Student: The target is a TonB C-terminal domain-containing protein from Acidiphilium.

Its sequence is: MKRLLICLVALPLTAWAGQEDFIAPSAFPPLSDGVTAAVNKTEATLLKQAGVARVGFYQFTIDDKGKLAKIGVARSSGDATDDDEAIAAIEATPFDAAPAGKQTYHLIPIRFTAQETIYIPPAGSK

The starting minibinder is: QNYLSWYIEDGRYVLFINEKDVDEIVEKYGESFRRGIEKVGEDRWAMNEEDFDKAFDFMMKKMLQ

Predicted complex (target, then binder):
Amino acid sequence: MKRLLICLVALPLTAWAGQEDFIAPSAFPPLSDGVTAAVNKTEATLLKQAGVARVGFYQFTIDDKGKLAKIGVARSSGDATDDDEAIAAIEATPFDAAPAGKQTYHLIPIRFTAQETIYIPPAGSK
Amino acid sequence: QNYLSWYIEDGRYVLFINEKDVDEIVEKYGESFRRGIEKVGEDRWAMNEEDFDKAFDFMMKKMLQ
């Protein structure tokens, strides 16, 4: 008795159309309406700078041992490779420890040109 | 500075800003802003969500200068 291979066609690419709006909300509290408005204004301003093609916003927490505890995309640049590069740059950055018993939340905009990622590390690093 | 940092404590936002930043925000929003916030450490100010949204917007705009 021969087994028939049933080839299941992959889901259409259009099934992903709304999923870039689905951030992992369990990782971070929702941004307030006021913070979201500030992010929108900052995005619009940065996209007007010469050479800037995309802007992403990234949020993360640092624990009281100075470790990166959570990291995520608050607002995608619109390019997954750029977002991954930004996350990697943040993961490679030494940060000051949070106060004892706390985690600090951080939000950082990162600009992308055609050739490079413009990431300015925290002022507290030497 | 190129990012903003805060934590949550006792139902309030604790924003990492210095006294010069506070003075500038007070210049924009008035002395009522100063009365509504509390210094809880060096460069750390506790505030409610409404005041946090104002301070956050101001500091985001300041980062672009």

All structures and binding outcomes here are computational estimates, and none has been measured. What happens with W6->F, in the binder's first strand?

Tutor: It gives a large predicted loss. W6 makes a backbone hydrogen bond with the target's Y105 and rests against Y105, H106 and L107. Phenylalanine keeps the bond but lies against Y105 alone, and the binder's N2 loses its hydrogen bond to the target's I120. The smaller ring probably covers too little of this target strand.

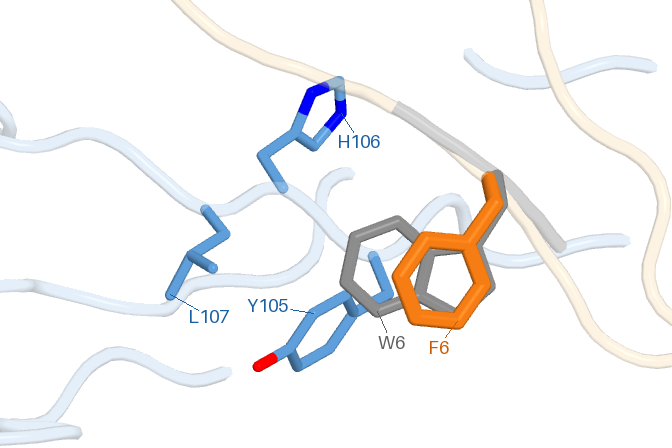
W6->F beside the target's Y105, H106 and L107, with the old side chain gray, the new one orange and target residues blue. These views use one predicted model apiece and draw its polar contacts as dashes; only those that persist from model to model count as bonds in the text.

Student: What about the next binder residue, with Y7->W?

Tutor: That variant ranks far lower than the starting design. Y7 sits against the target's P99, K102 and T104. With tryptophan the binder cannot be placed reliably, so it is only a guess that the larger ring fits poorly there.

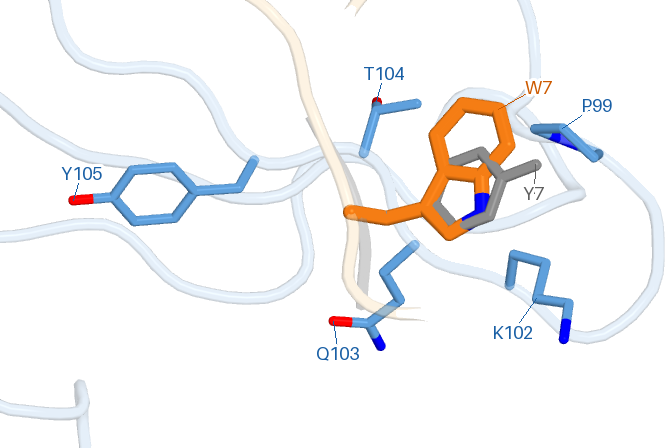
Y7->W with the target's P99 and K102 through Y105.

Student: And F16->M, in the binder's second strand?

Tutor: The ranking is about the same, so F16 stays. Its ring contacts the target's P99 and T104, while methionine keeps only T104. A flexible, nonpolar chain seems an adequate substitute.

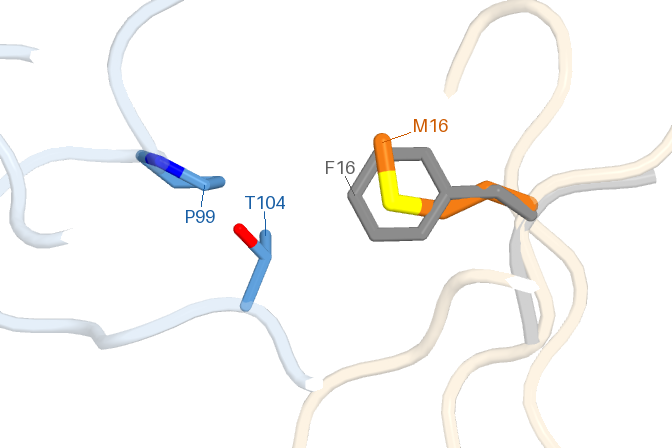
F16->M near the target's P99 and T104.

Student: How does W6->L fare?

Tutor: The predicted loss is large. No dependable binding arrangement emerges to compare with W6's contacts along the target's Y105 to L107. Since phenylalanine also falls short, being hydrophobic appears insufficient here, and the breadth of tryptophan's ring system may be what counts.

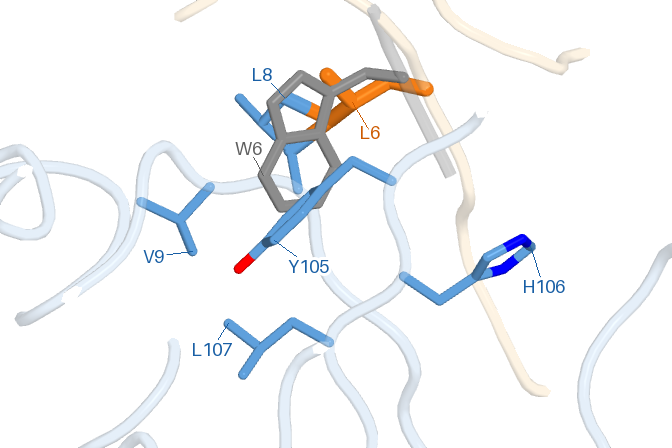
W6->L with target residues including Y105, H106 and L107.

Student: Over in the binder's third helix, what does F56->L do?

Tutor: It ranks far lower. F56 reaches both V35 and A38 on a target helix and L107 on a target strand. Leucine retains only V35. The binder's M60 picks up the target's A38 and V39, but that apparently cannot replace a ring spanning the nonpolar surface between helix and strand.

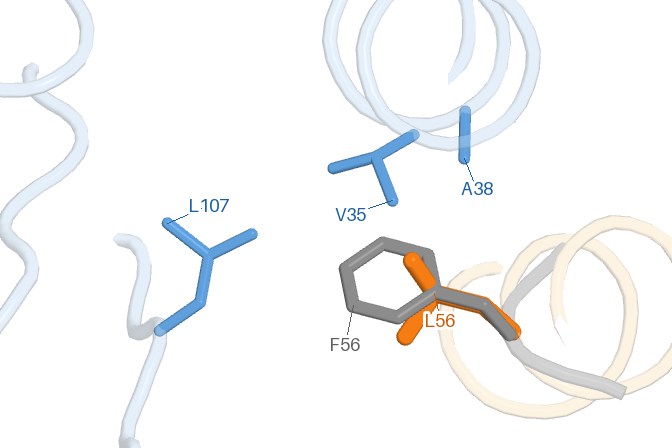
F56->L beside the target's V35, A38 and L107.

Student: What comes of E9->D, in the binder's first strand?

Tutor: A predicted gain, making this the best design so far. Both acids form a salt bridge with the target's K102. Aspartate is a carbon shorter and may hold that charge pair with less flexibility to give up. That is tentative: the binder's N2 and Y3 also lose contact with the target's I120 and P122, respectively, and the contacts alone do not explain the gain.

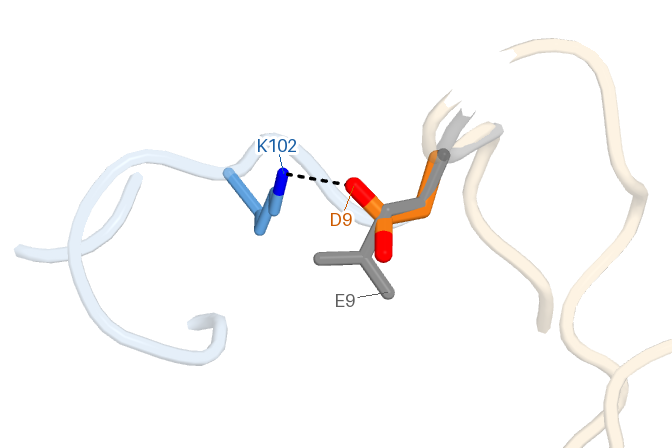
E9->D next to the target's K102.

Student: With D9 carried forward, what about R44->P, in the binder's fourth strand?

Tutor: It ranks far below the best design so far. R44 only grazes the target's P99, yet the proline variant has no reliable placement. Proline lacks a backbone amide hydrogen and often disrupts strands, so the damage may be to the binder's own fold.

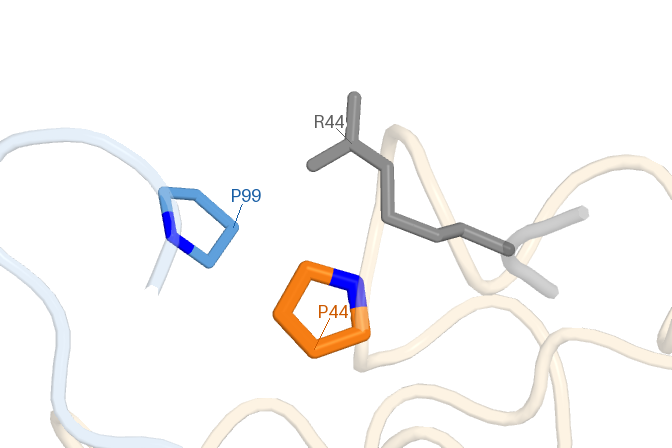
R44->P near the target's P99, with the variant laid onto the earlier design's pose.

Student: And L4->P, in the loop before the binder's first strand?

Tutor: This brings a large predicted gain, and P4 joins D9 in the best design so far. L4's backbone hydrogen bond with the target's L107 disappears, and proline only brushes Y105, H106 and L107. The binder shifts, its Y3 gaining the target's P109 while its S5 loses a hydrogen bond to H106 and its M63 leaves P109. Proline may stiffen the loop in a useful shape, since its own contacts hardly account for the result.

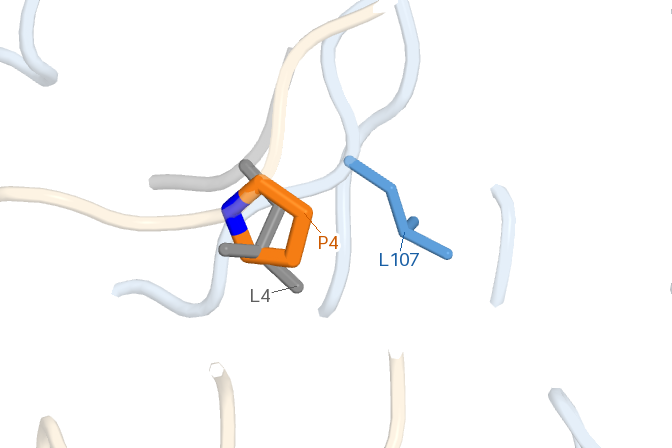
L4->P beside the target's L107.

Student: Building on that, how does D53->Y do in the binder's third helix?

Tutor: It ranks lower. D53 hydrogen bonds to the target's S32 and sits against G34, at the start of a helix. Tyrosine lies against the target's P29 instead, and the binder moves, separating its F52 from V35 and its W6 from H106. New hydrogen bonds from the binder's N2 to the target's tail apparently do not compensate.

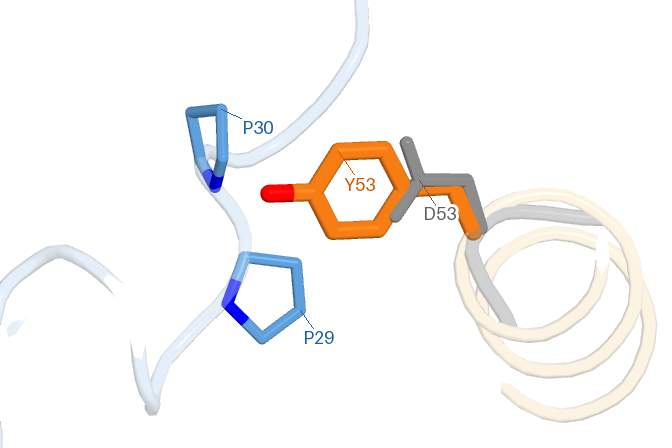
D53->Y near the target's P29 and P30, with the old binder laid onto the new pose.

Student: What about D57->Q, a turn further along?

Tutor: The prediction is essentially unchanged, and D57 stays. Glutamine keeps the contact with the target's A38 but gives up the salt bridge to K41. The binder's K61 also no longer sits close to K41, so relief of that repulsion may offset the lost attraction.

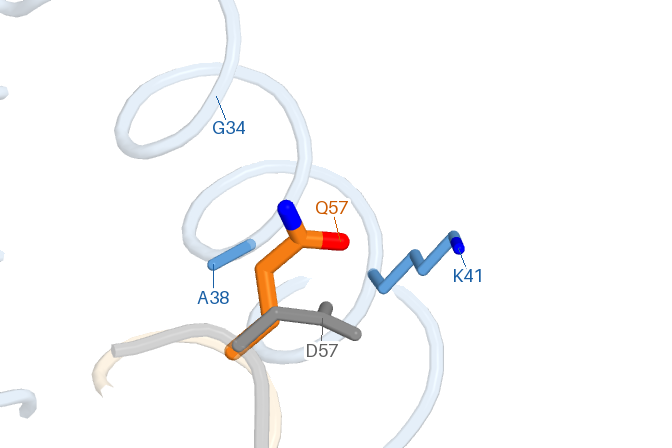
D57->Q with the target's G34, A38 and K41.

Student: What is the outcome of F56->D?

Tutor: A large predicted loss. The ring that meets the target's V35, A38 and L107 is gone, and the binder's position becomes uncertain. A short, charged side chain is costly to bury and probably cannot cover this nonpolar patch, where even leucine falls short.

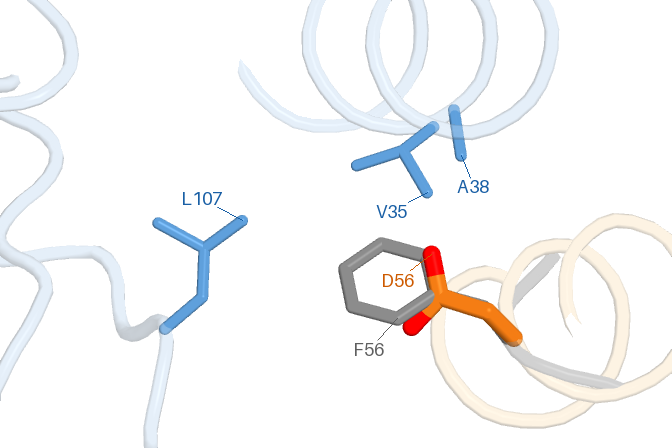
F56->D by the target's V35, A38 and L107, with the variant laid onto the earlier design's pose.

Student: And Q1->H, at the binder's amino terminus?

Tutor: It ranks about level and is not kept. Glutamine only skims the target's I120, and histidine makes no lasting contact, so this end residue seems to contribute little.

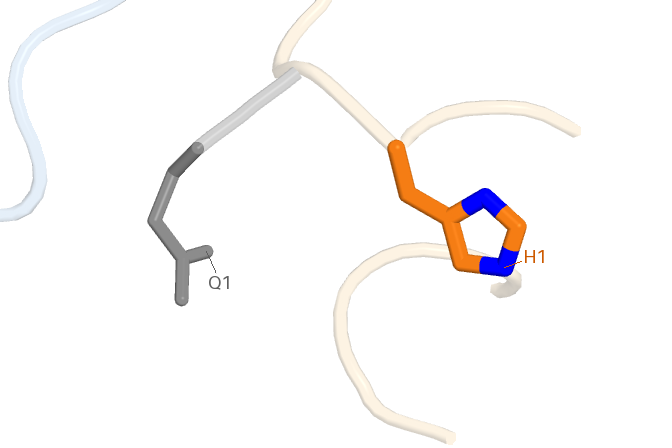
Q1->H, with the old binder laid onto the new pose and no target residue close enough to draw.

Student: How does D57->E compare with the best design so far?

Tutor: They rank much the same, so aspartate remains. The longer acid preserves both the contact with the target's A38 and the salt bridge to K41. Together with the glutamine variant, this suggests some freedom in both length and charge here.

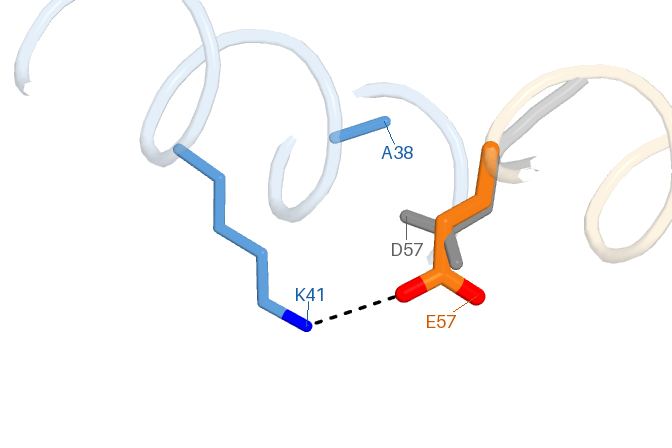
D57->E beside the target's A38 and K41.

Student: Back in the binder's second strand, what does F16->I give?

Tutor: A predicted loss. In the best design so far, F16 leans on the target's P99, whereas isoleucine merely grazes T104. Methionine also lacks the P99 contact, at no clear cost in the starting design, so that alone is not the explanation. Isoleucine, shorter and branched near the backbone, may fail to reach either residue properly.

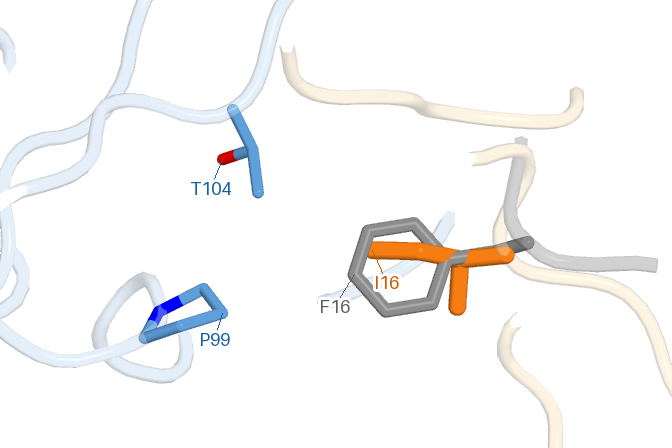
F16->I with the target's P99 and T104.

Student: What does W6->L do now that P4 and D9 are present?

Tutor: Again it ranks far lower. Here W6 still has its backbone bond to the target's Y105 and lies against Y105 and H106, while leucine leaves the complex without a trustworthy arrangement. The need for the large ring seems to persist after the binder's shift.

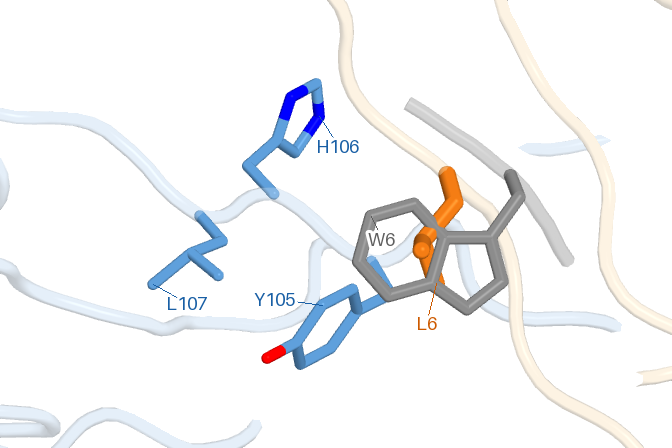
W6->L alongside the target's Y105, H106 and L107.

Student: What about E49->Q, in the binder's third helix?

Tutor: The ranking hardly moves, and E49 is retained. Glutamate only just reaches the target's S32, while glutamine settles against it and forms a hydrogen bond. An added polar contact need not help, perhaps because it replaces similar bonds to water.

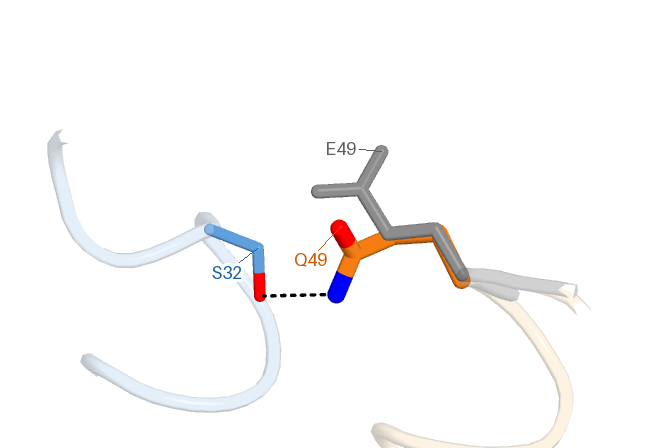
E49->Q next to the target's S32.

Student: And P4->W, in the binder's opening loop?

Tutor: That change produces a large predicted loss. Despite its size, tryptophan makes only glancing contact with the target's H106, where proline brushes Y105 through L107. The binder's Y3 goes from the target's P109 back to P122, and its M63 returns to P109. This partial reversal fits the idea that proline helps through loop shape.

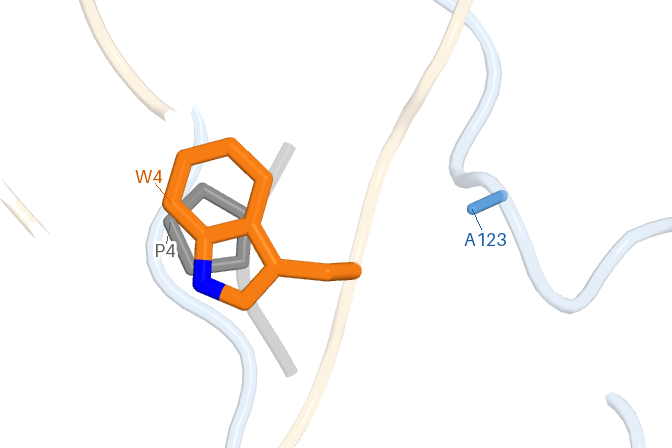
P4->W with the target's A123.

Student: How does D53->K turn out?

Tutor: It ranks far lower. Lysine loses aspartate's hold on the target's S32 and G34 and finds no stable partner. As with tyrosine, the binder's Y3, W6 and F52 lose the target's P109, H106 and V35, respectively. A short acid probably suits this site because it can accept a hydrogen bond near the partly positive start of a helix.

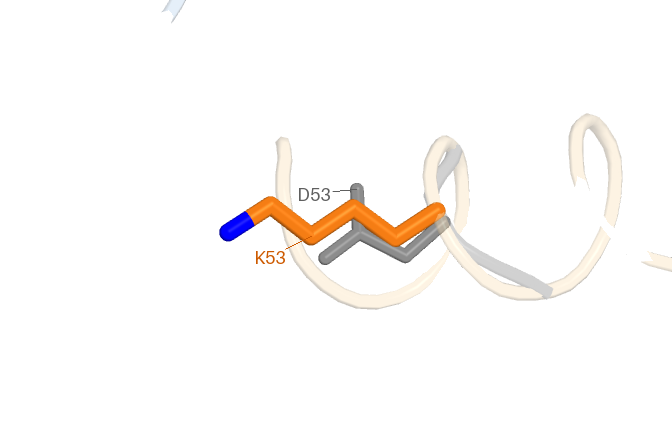
D53->K, with the old binder laid onto the new pose and no target residue near enough to show.

Student: Which design is best overall?

Tutor: The one carrying L4->P/E9->D. It ranks far higher than the start, and its interface is predicted with confidence.

Its sequence is: QNYPSWYIDDGRYVLFINEKDVDEIVEKYGESFRRGIEKVGEDRWAMNEEDFDKAFDFMMKKMLQ

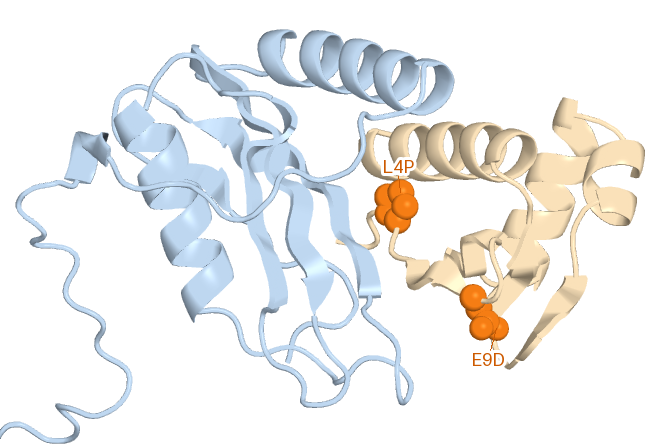
The whole final complex, with the target pale blue, the binder pale orange and the L4->P/E9->D side chains as orange spheres.

Student: So what does this target want from a binder?

Tutor: Along the target's strand around Y105 and the loop leading into it, the predictions favor particular aromatics. The binder's W6 supplies a backbone hydrogen bond and a broad ring against Y105 and H106, and its Y7 meets P99 and K102. Binder position 16 suits phenylalanine, with methionine tolerated in the starting design. Proline is preferred at position 4, probably for loop shape, and aspartate at position 9, paired with the target's K102.

Along the target's helix, they favor the binder's F56 spanning V35, A38 and the strand's L107, with its D53 bonded to S32. The binder's F52, M60 and L64 add nonpolar contacts, though no variant tests them. Positions 1, 49 and 57 accept the polar changes tried.

The predictions argue against shrinking the binder's W6 or F56, enlarging Y7 or P4 to tryptophan, and replacing D53 with a bulky or positive side chain. They also disfavor isoleucine at position 16 and proline in the strand at position 44.